# Nanobody variants against a TACK-group thioredoxin

The target was a thioredoxin, a small redox protein, from the TACK group of archaea. The site spanned two helical segments and an adjoining strand and loop. All structures and binding outcomes here were computed from a model, not measured.

Target sequence: MNPDEVGELVRNRDYVVLDCWAPWCAPCHVLGAMLRDLAPKYPEITFARINVQRYPEFQERMEIFGLPTLLAWRKGKLVLRMPGVPDWRTLRSTLDDLVTGE

Starting nanobody: QVQLVESGGSLVQPGGSLRLSCAASGRTSSIKLMGWFRQAPGKEREFVAAIFWSDDSTNYADSAKGRFTLSRDNTKNTVYLQMNSLKPDDTAVYYCAALLKNPRGGPAAQTFYWGQGTQVTVSS

This is the structural model for those sequences.
Amino acid sequence: MNPDEVGELVRNRDYVVLDCWAPWCAPCHVLGAMLRDLAPKYPEITFARINVQRYPEFQERMEIFGLPTLLAWRKGKLVLRMPGVPDWRTLRSTLDDLVTGE
Amino acid sequence: QVQLVESGGSLVQPGGSLRLSCAASGRTSSIKLMGWFRQAPGKEREFVAAIFWSDDSTNYADSAKGRFTLSRDNTKNTVYLQMNSLKPDDTAVYYCAALLKNPRGGPAAQTFYWGQGTQVTVSS
């Protein structure tokens, strides 16, 4: 996904979760697999991925200093920046909070 | 400060089974997760499976689901990858990997500690 497509999702969807990754980042693939397994349990959330190696200006603008980094928006507002691979409990509670915490 | 030693790689026939082991030593109290990646000739290293130290929960790549099982010995710092229904496409060097806890944390890029690898060959 490119940065313009990310912007469209953030403007048009209530909940967006963005997986920021790069091909050289082995831990990124663990988080990606975790999110793929969890996504069916959160139909309210739009899940997307961006390869920040392809979009270094996006990485800089979003202040992504480490990989993986999970970003989340609620109704167009950035509400989460989570660097690193979380454990399953933390990831589930983070997604639960996103959809329930108005 | 974590060292990883894989074992169990072998030549097996298609449809066969194989069990890989990875023993961790050094600062093992800091392990957050351990797992397996693999690399076939001419391809990029790809994720296979991971197990989290906190609750033994597991996560698998699509290519491994239903055929491979990752488990851990509770009394040792060792993980096991049981591989069933092996196919020629599973031929690769299998690398054990460990990710350590970040006890204080700026959002730095995470990286794995790697073992030296063990060869798995599936061929008739």

Numbering ran sequentially along each chain, without an antibody numbering scheme. The target offered a largely nonpolar helical face (Ala26, Pro27, Val30, Ala33, Met34) ending in charged Arg36 and Asp37, beside the stretch from Pro83 to Arg89. Every substitution was in the binder, and each variant was built on and compared with the incumbent, the best design so far.

## 1. S57P and L99Q

This variant was predicted to bind far worse, with no reliable pose. Binder Ser57 (CDR2) had hydrogen-bonded to target Trp88, and Leu99 (CDR3) had packed against target Val85. Proline lacks a hydroxyl and glutamine is polar, so either could have been responsible.

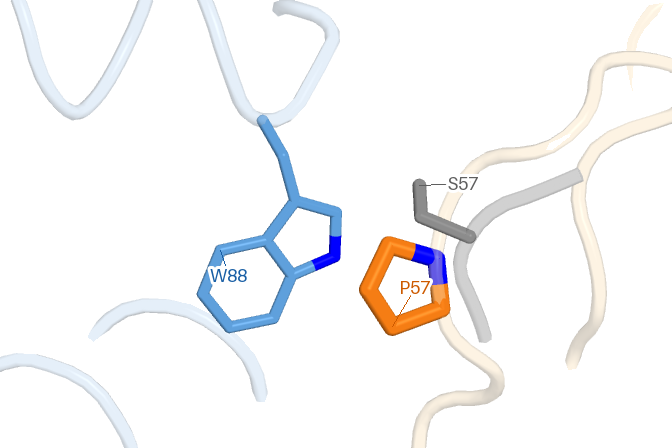
S57P beside target Trp88, with the old side chain gray, the new one orange and the target blue. In every panel, a dashed line is a polar contact in that particular model; the text follows the consensus of the predictions, so the two can differ.

## 2. A109W and F112Y

Predicted binding was greatly reduced, and the placement was uncertain. In CDR3, Ala109 had grazed target Trp24 and Phe65 to Leu67, while Phe112 had rested on target Ala26, Pro27 and Val30. Tryptophan's bulk or tyrosine's hydroxyl may have fitted poorly.

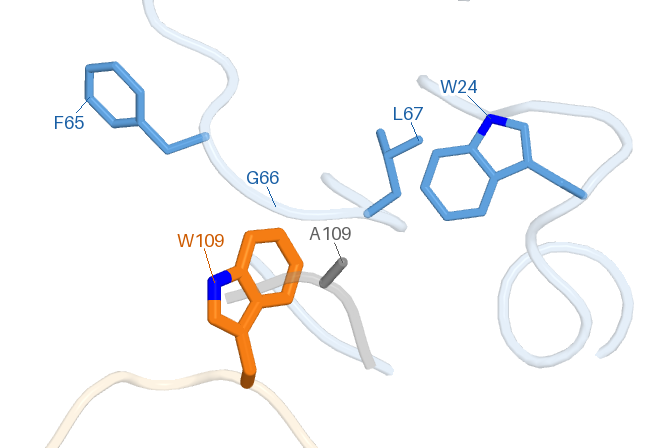
A109W laid onto the earlier pose, near target Trp24, Phe65, Gly66 and Leu67.

## 3. K101P

Predicted binding was essentially unchanged, so the starting design stayed. Neither residue at this CDR3 position touched the target steadily. Nearby contacts were traded: target Pro27 passed from binder Gln110 to Leu99, and target Pro83 from Pro107 to Ala108.

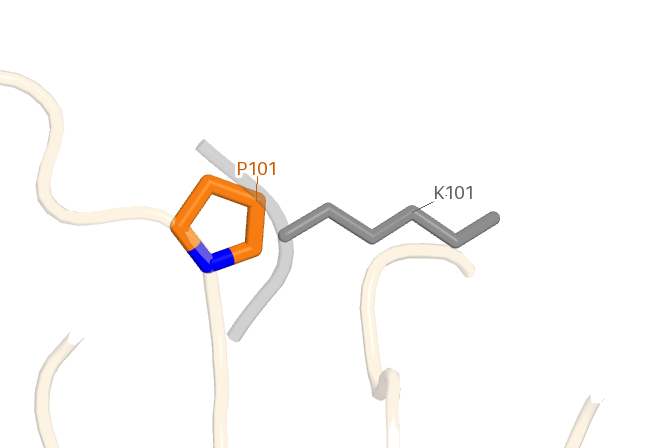
K101P, with no target residue close enough to draw.

## 4. L33E and S54V

The pair gave a large predicted loss and no trustworthy pose. Binder Leu33 (CDR1) had brushed target Val30 and Val85, and Ser54 (CDR2) target Asp87. A charge beside valines and a nonpolar group beside aspartate were both plausible mismatches.

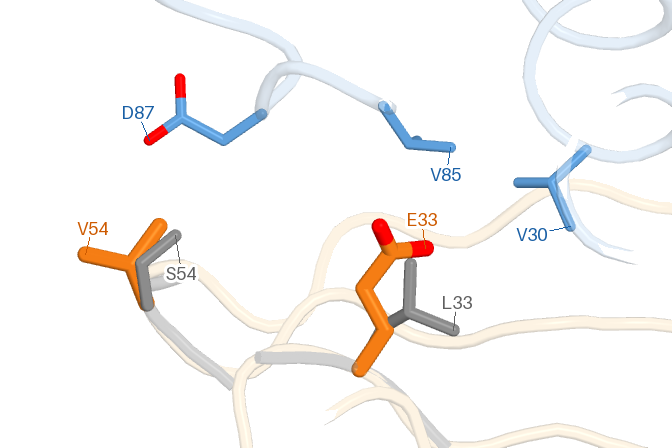
L33E and S54V laid onto the earlier pose, near target Val30, Val85 and Asp87.

## 5. A108T and Q110L

This variant was predicted to bind worse. In CDR3, Gln110 had hydrogen-bonded to the backbones of target Leu67 and Val85 and packed against Pro27 and Gly84. Leucine, lacking the amide, kept only the Gly84 contact, while position 108 remained peripheral. The lost bonds may have outweighed new contacts made by CDR2.

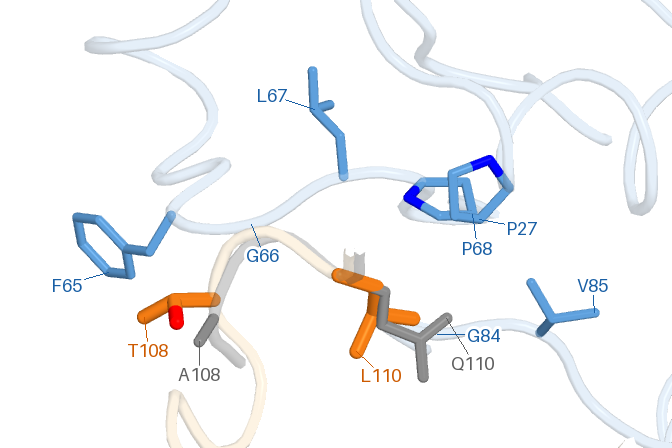
Q110L and A108T near target Pro27, Leu67, Gly84 and Val85.

## 6. N59W

Predicted binding improved, and this variant became the incumbent. In CDR2, Asn59 had hydrogen-bonded to target Asp37 and touched Ala33, Met34 and Trp88. Tryptophan gave up the bond but lay against Met34, Asp37, Leu38 and Trp88, while binder Ala50 and Phe52 gained contact with target Val30. The broad ring probably covered this largely nonpolar patch more fully.

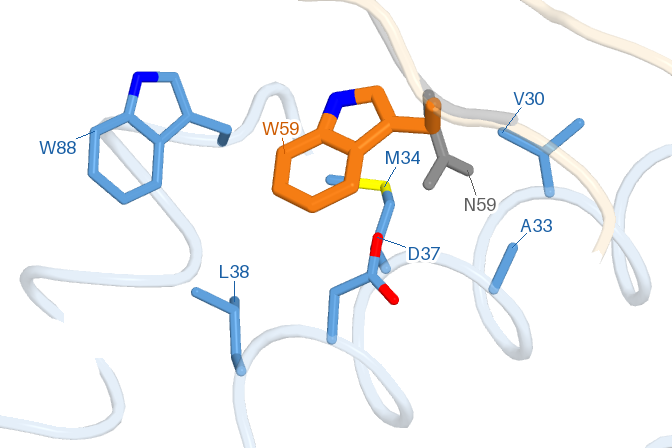
N59W among target Met34, Asp37, Leu38 and Trp88.

## 7. P107T and A109M

Predicted binding held level, and neither substitution was kept. In CDR3, threonine loosened the contact Pro107 had made with target Pro83, while methionine packed against target Leu67, which Ala109 had only skimmed. The effects may have cancelled, or both been small.

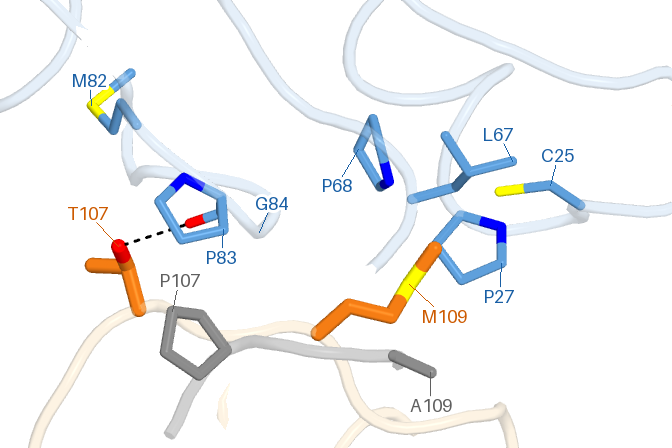
P107T and A109M near target Leu67 and Pro83, with the old binder laid onto the new pose.

## 8. W59N and F112D

The variant was predicted to bind much worse and could not be placed with confidence. It removed the binder's tryptophan from the target's Met34 patch and put a charge where Phe112 had covered target Ala26 and Pro27. Both changes plausibly cost nonpolar packing.

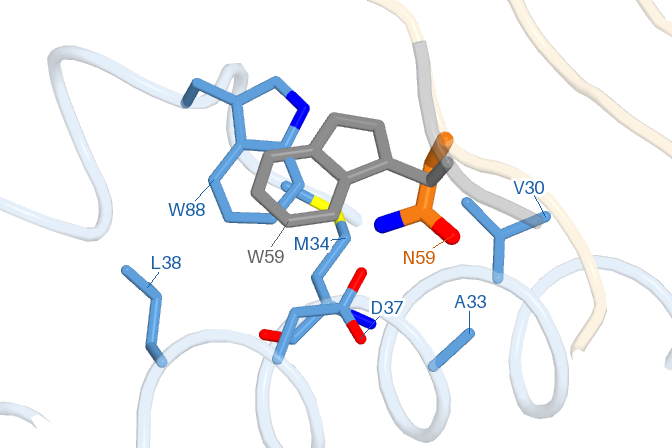
W59N near target Met34, Asp37, Leu38 and Trp88.

## 9. F112Q

The result was a predicted loss. Binder Phe112 had packed against target Ala26 and Pro27, whereas glutamine only grazed them and Trp24. Binder Leu99 also shifted from target Val85 to Pro27. This surface apparently preferred a nonpolar partner.

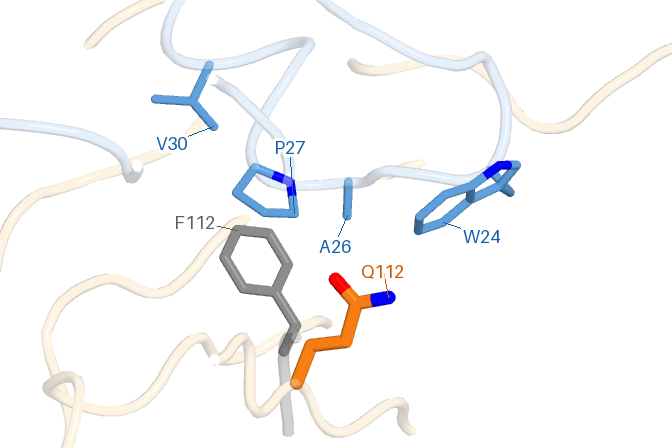
F112Q near target Trp24, Ala26, Pro27 and Val30.

## 10. W59N and A108S

Predicted binding was reduced. Binder Asn59 recovered its hydrogen bond to target Asp37 but lost Leu38, and Ala50 and Phe52 let go of target Val30. Position 108 stayed marginal. Read with variant 6, this suggested that packing at 59 was worth more than the bond.

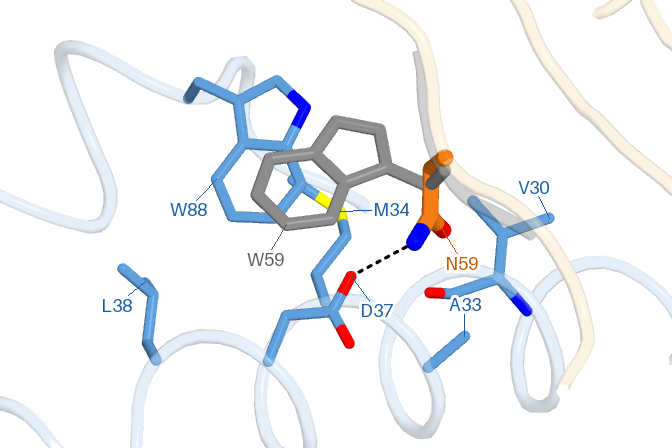
W59N near target Val30, Met34, Asp37, Leu38 and Trp88.

## 11. D55L

This substitution brought a large predicted loss, with no dependable pose. Binder Asp55 (CDR2) had only lightly touched target Trp88 and Arg89, so contacts explained little. Aspartate may have supported the loop's turn or complemented the arginine's charge.

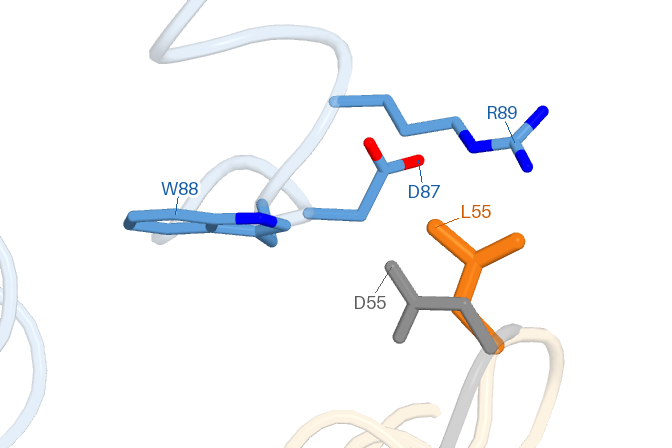
D55L near target Asp87, Trp88 and Arg89.

## 12. L99I and A109G

The pair was predicted to bind worse. Binder Leu99 had packed against target Val85, but isoleucine met Pro27 instead, and glycine lost alanine's faint touch on target Gly66 and Leu67. Altered branching or a looser CDR3 could have been the cause.

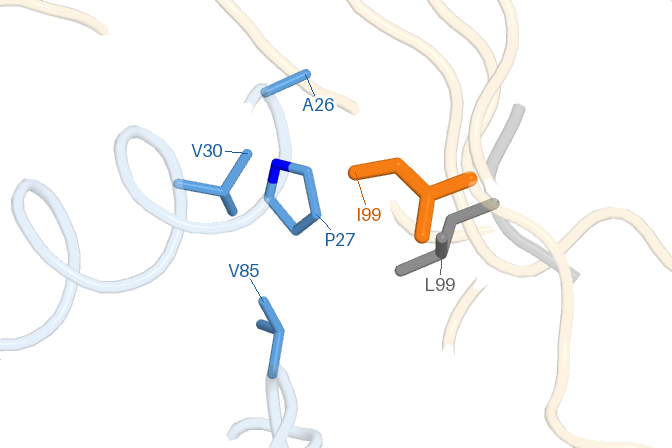
L99I near target Ala26, Pro27, Val30 and Val85.

## 13. K32W and F112M

A predicted gain made this variant the incumbent. In CDR1, Trp32 retained lysine's hydrogen bond to the target Val85 backbone and added packing against Pro86 and Asp87. Binder Met112 lost target Ala26 but stayed on Pro27, which Leu99 now also reached. The tryptophan's extra coverage was a plausible cause, though neither substitution was tested alone.

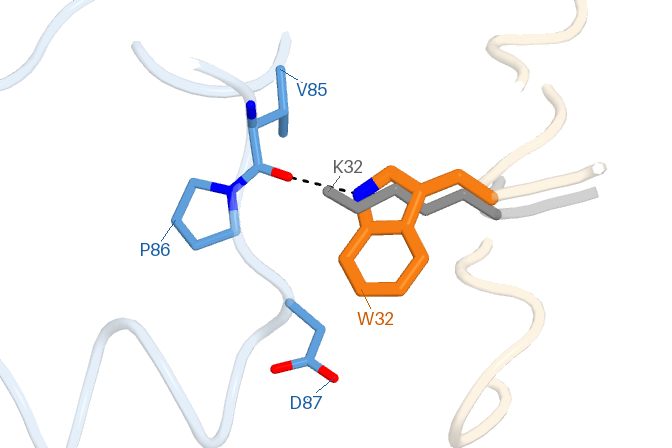
K32W against target Val85, Pro86 and Asp87.

## 14. A50S and A108G

Predicted binding fell sharply, and no convincing pose emerged. Binder Ala50 (CDR2) had packed against target Val30, while Ala108 had no steady contact. Serine may have put a hydroxyl on a nonpolar surface, or glycine may have loosened CDR3.

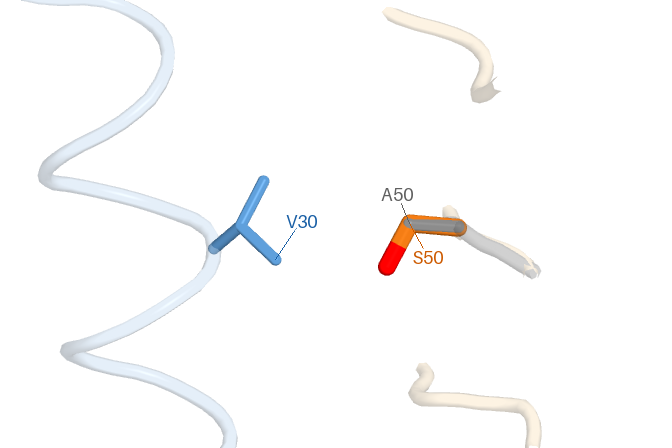
A50S laid onto the earlier pose, beside target Val30.

## 15. A108G

Alone, this substitution left predicted binding about the same and was not kept. Binder Gly108 gained a backbone hydrogen bond to target Val85 as Gln110 lost its own, apparently an even exchange. This pointed to A50S as the main liability in variant 14.

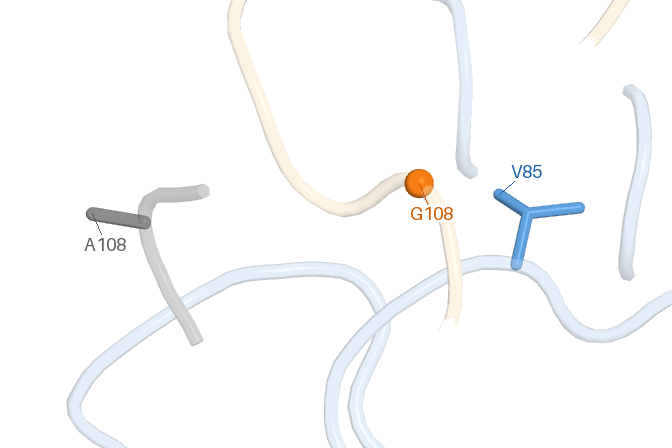
A108G near target Val85, with the old binder laid onto the new pose.

## 16. P107G

There was no clear predicted change, and the incumbent stood. Glycine gave up binder Pro107's packing against target Pro83, and Gln110 moved its hydrogen bond from the target's Val85 backbone to that of Leu67. The Pro83 contact seemed dispensable.

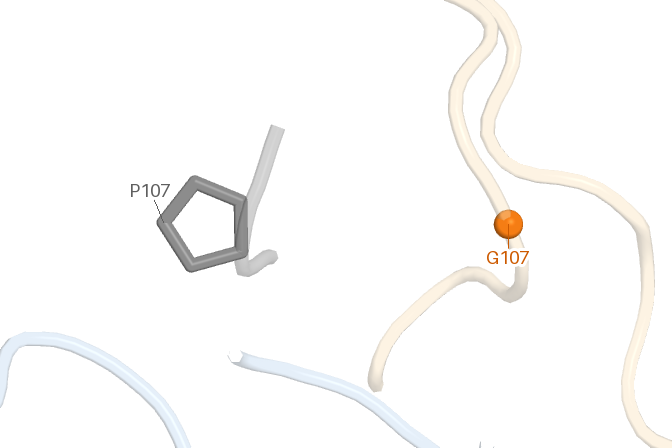
P107G with the old binder laid onto the new pose and no target residue close enough to draw.

## 17. K101P and A108G

Together these were predicted to bind better and were carried forward. Binder Pro101 made no steady contact, and Gly108 only skimmed target Pro83 and Gly84. Binder Gln110 gained packing against target Val85, and Asp55 no longer sat close to like-charged target Asp87. Each substitution had been neutral alone (K101P on the starting design), so they may have reshaped CDR3 jointly.

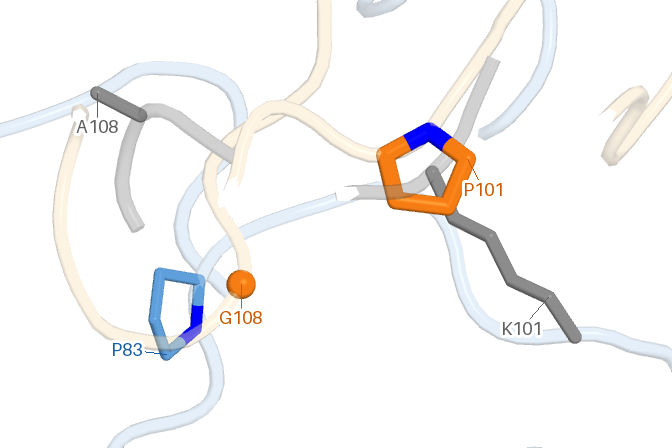
A108G and K101P with target Pro83, the old binder laid onto the new pose.

## 18. P107L and Q110Y

This variant was predicted to bind far worse. Binder Tyr110 kept contact with target Gly84 but lost glutamine's packing and hydrogen bond at Val85, which binder Leu99 also released. Leu107 lost proline's slight touch on target Pro83. Since position 107 had tolerated other changes, Q110Y was the likelier cause.

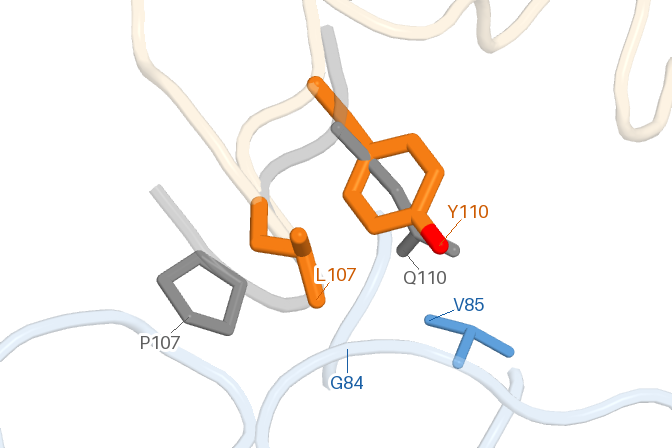
Q110Y and P107L near target Gly84 and Val85.

## What the predictions favored

Variant 17 was the best overall, carrying K32W, N59W, K101P, A108G and F112M. It had a confidently modelled interface and was predicted to bind far better than the start.

Final nanobody: QVQLVESGGSLVQPGGSLRLSCAASGRTSSIWLMGWFRQAPGKEREFVAAIFWSDDSTWYADSAKGRFTLSRDNTKNTVYLQMNSLKPDDTAVYYCAALLPNPRGGPGAQTMYWGQGTQVTVSS

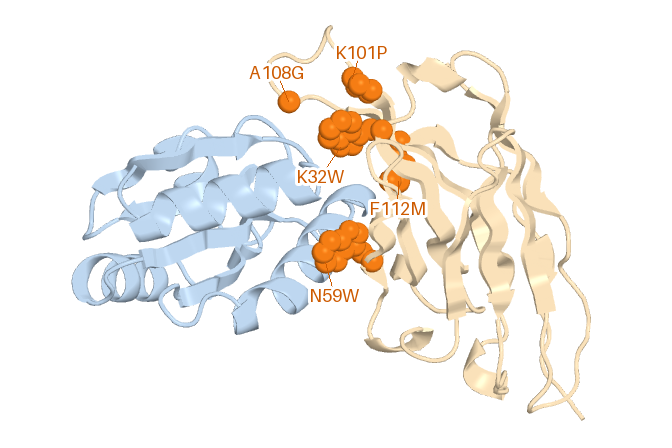
The final complex, with the target pale blue, the binder pale orange and side chains differing from the start as orange spheres.

The predictions favored broad nonpolar coverage of the target's helical face. Binder Trp59 covered Met34, Leu38 and Trp88, small Ala50 sat against Val30, and Leu99 and Met112 met Pro27. The binder's framework Phe37, Phe47 and Trp114 extended that packing, while its Asp62 and Lys65 formed salt bridges with target Arg36 and Asp37, though these framework positions were never varied.

At the target's Val85 loop, the favored side chains both packed and hydrogen-bonded to the backbone, as binder Trp32 and Gln110 did. Binder Phe52 added packing there, and Ser54 bonded to target Asp87. In CDR3, Pro101 and Gly108 helped as a pair, while position 107 was fairly tolerant.

The predictions argued against glutamine at 112, leucine at 55 and a return to asparagine at 59. Less directly, from paired substitutions, they disfavored serine at 50, aspartate at 112 and replacing Gln110 or Leu99.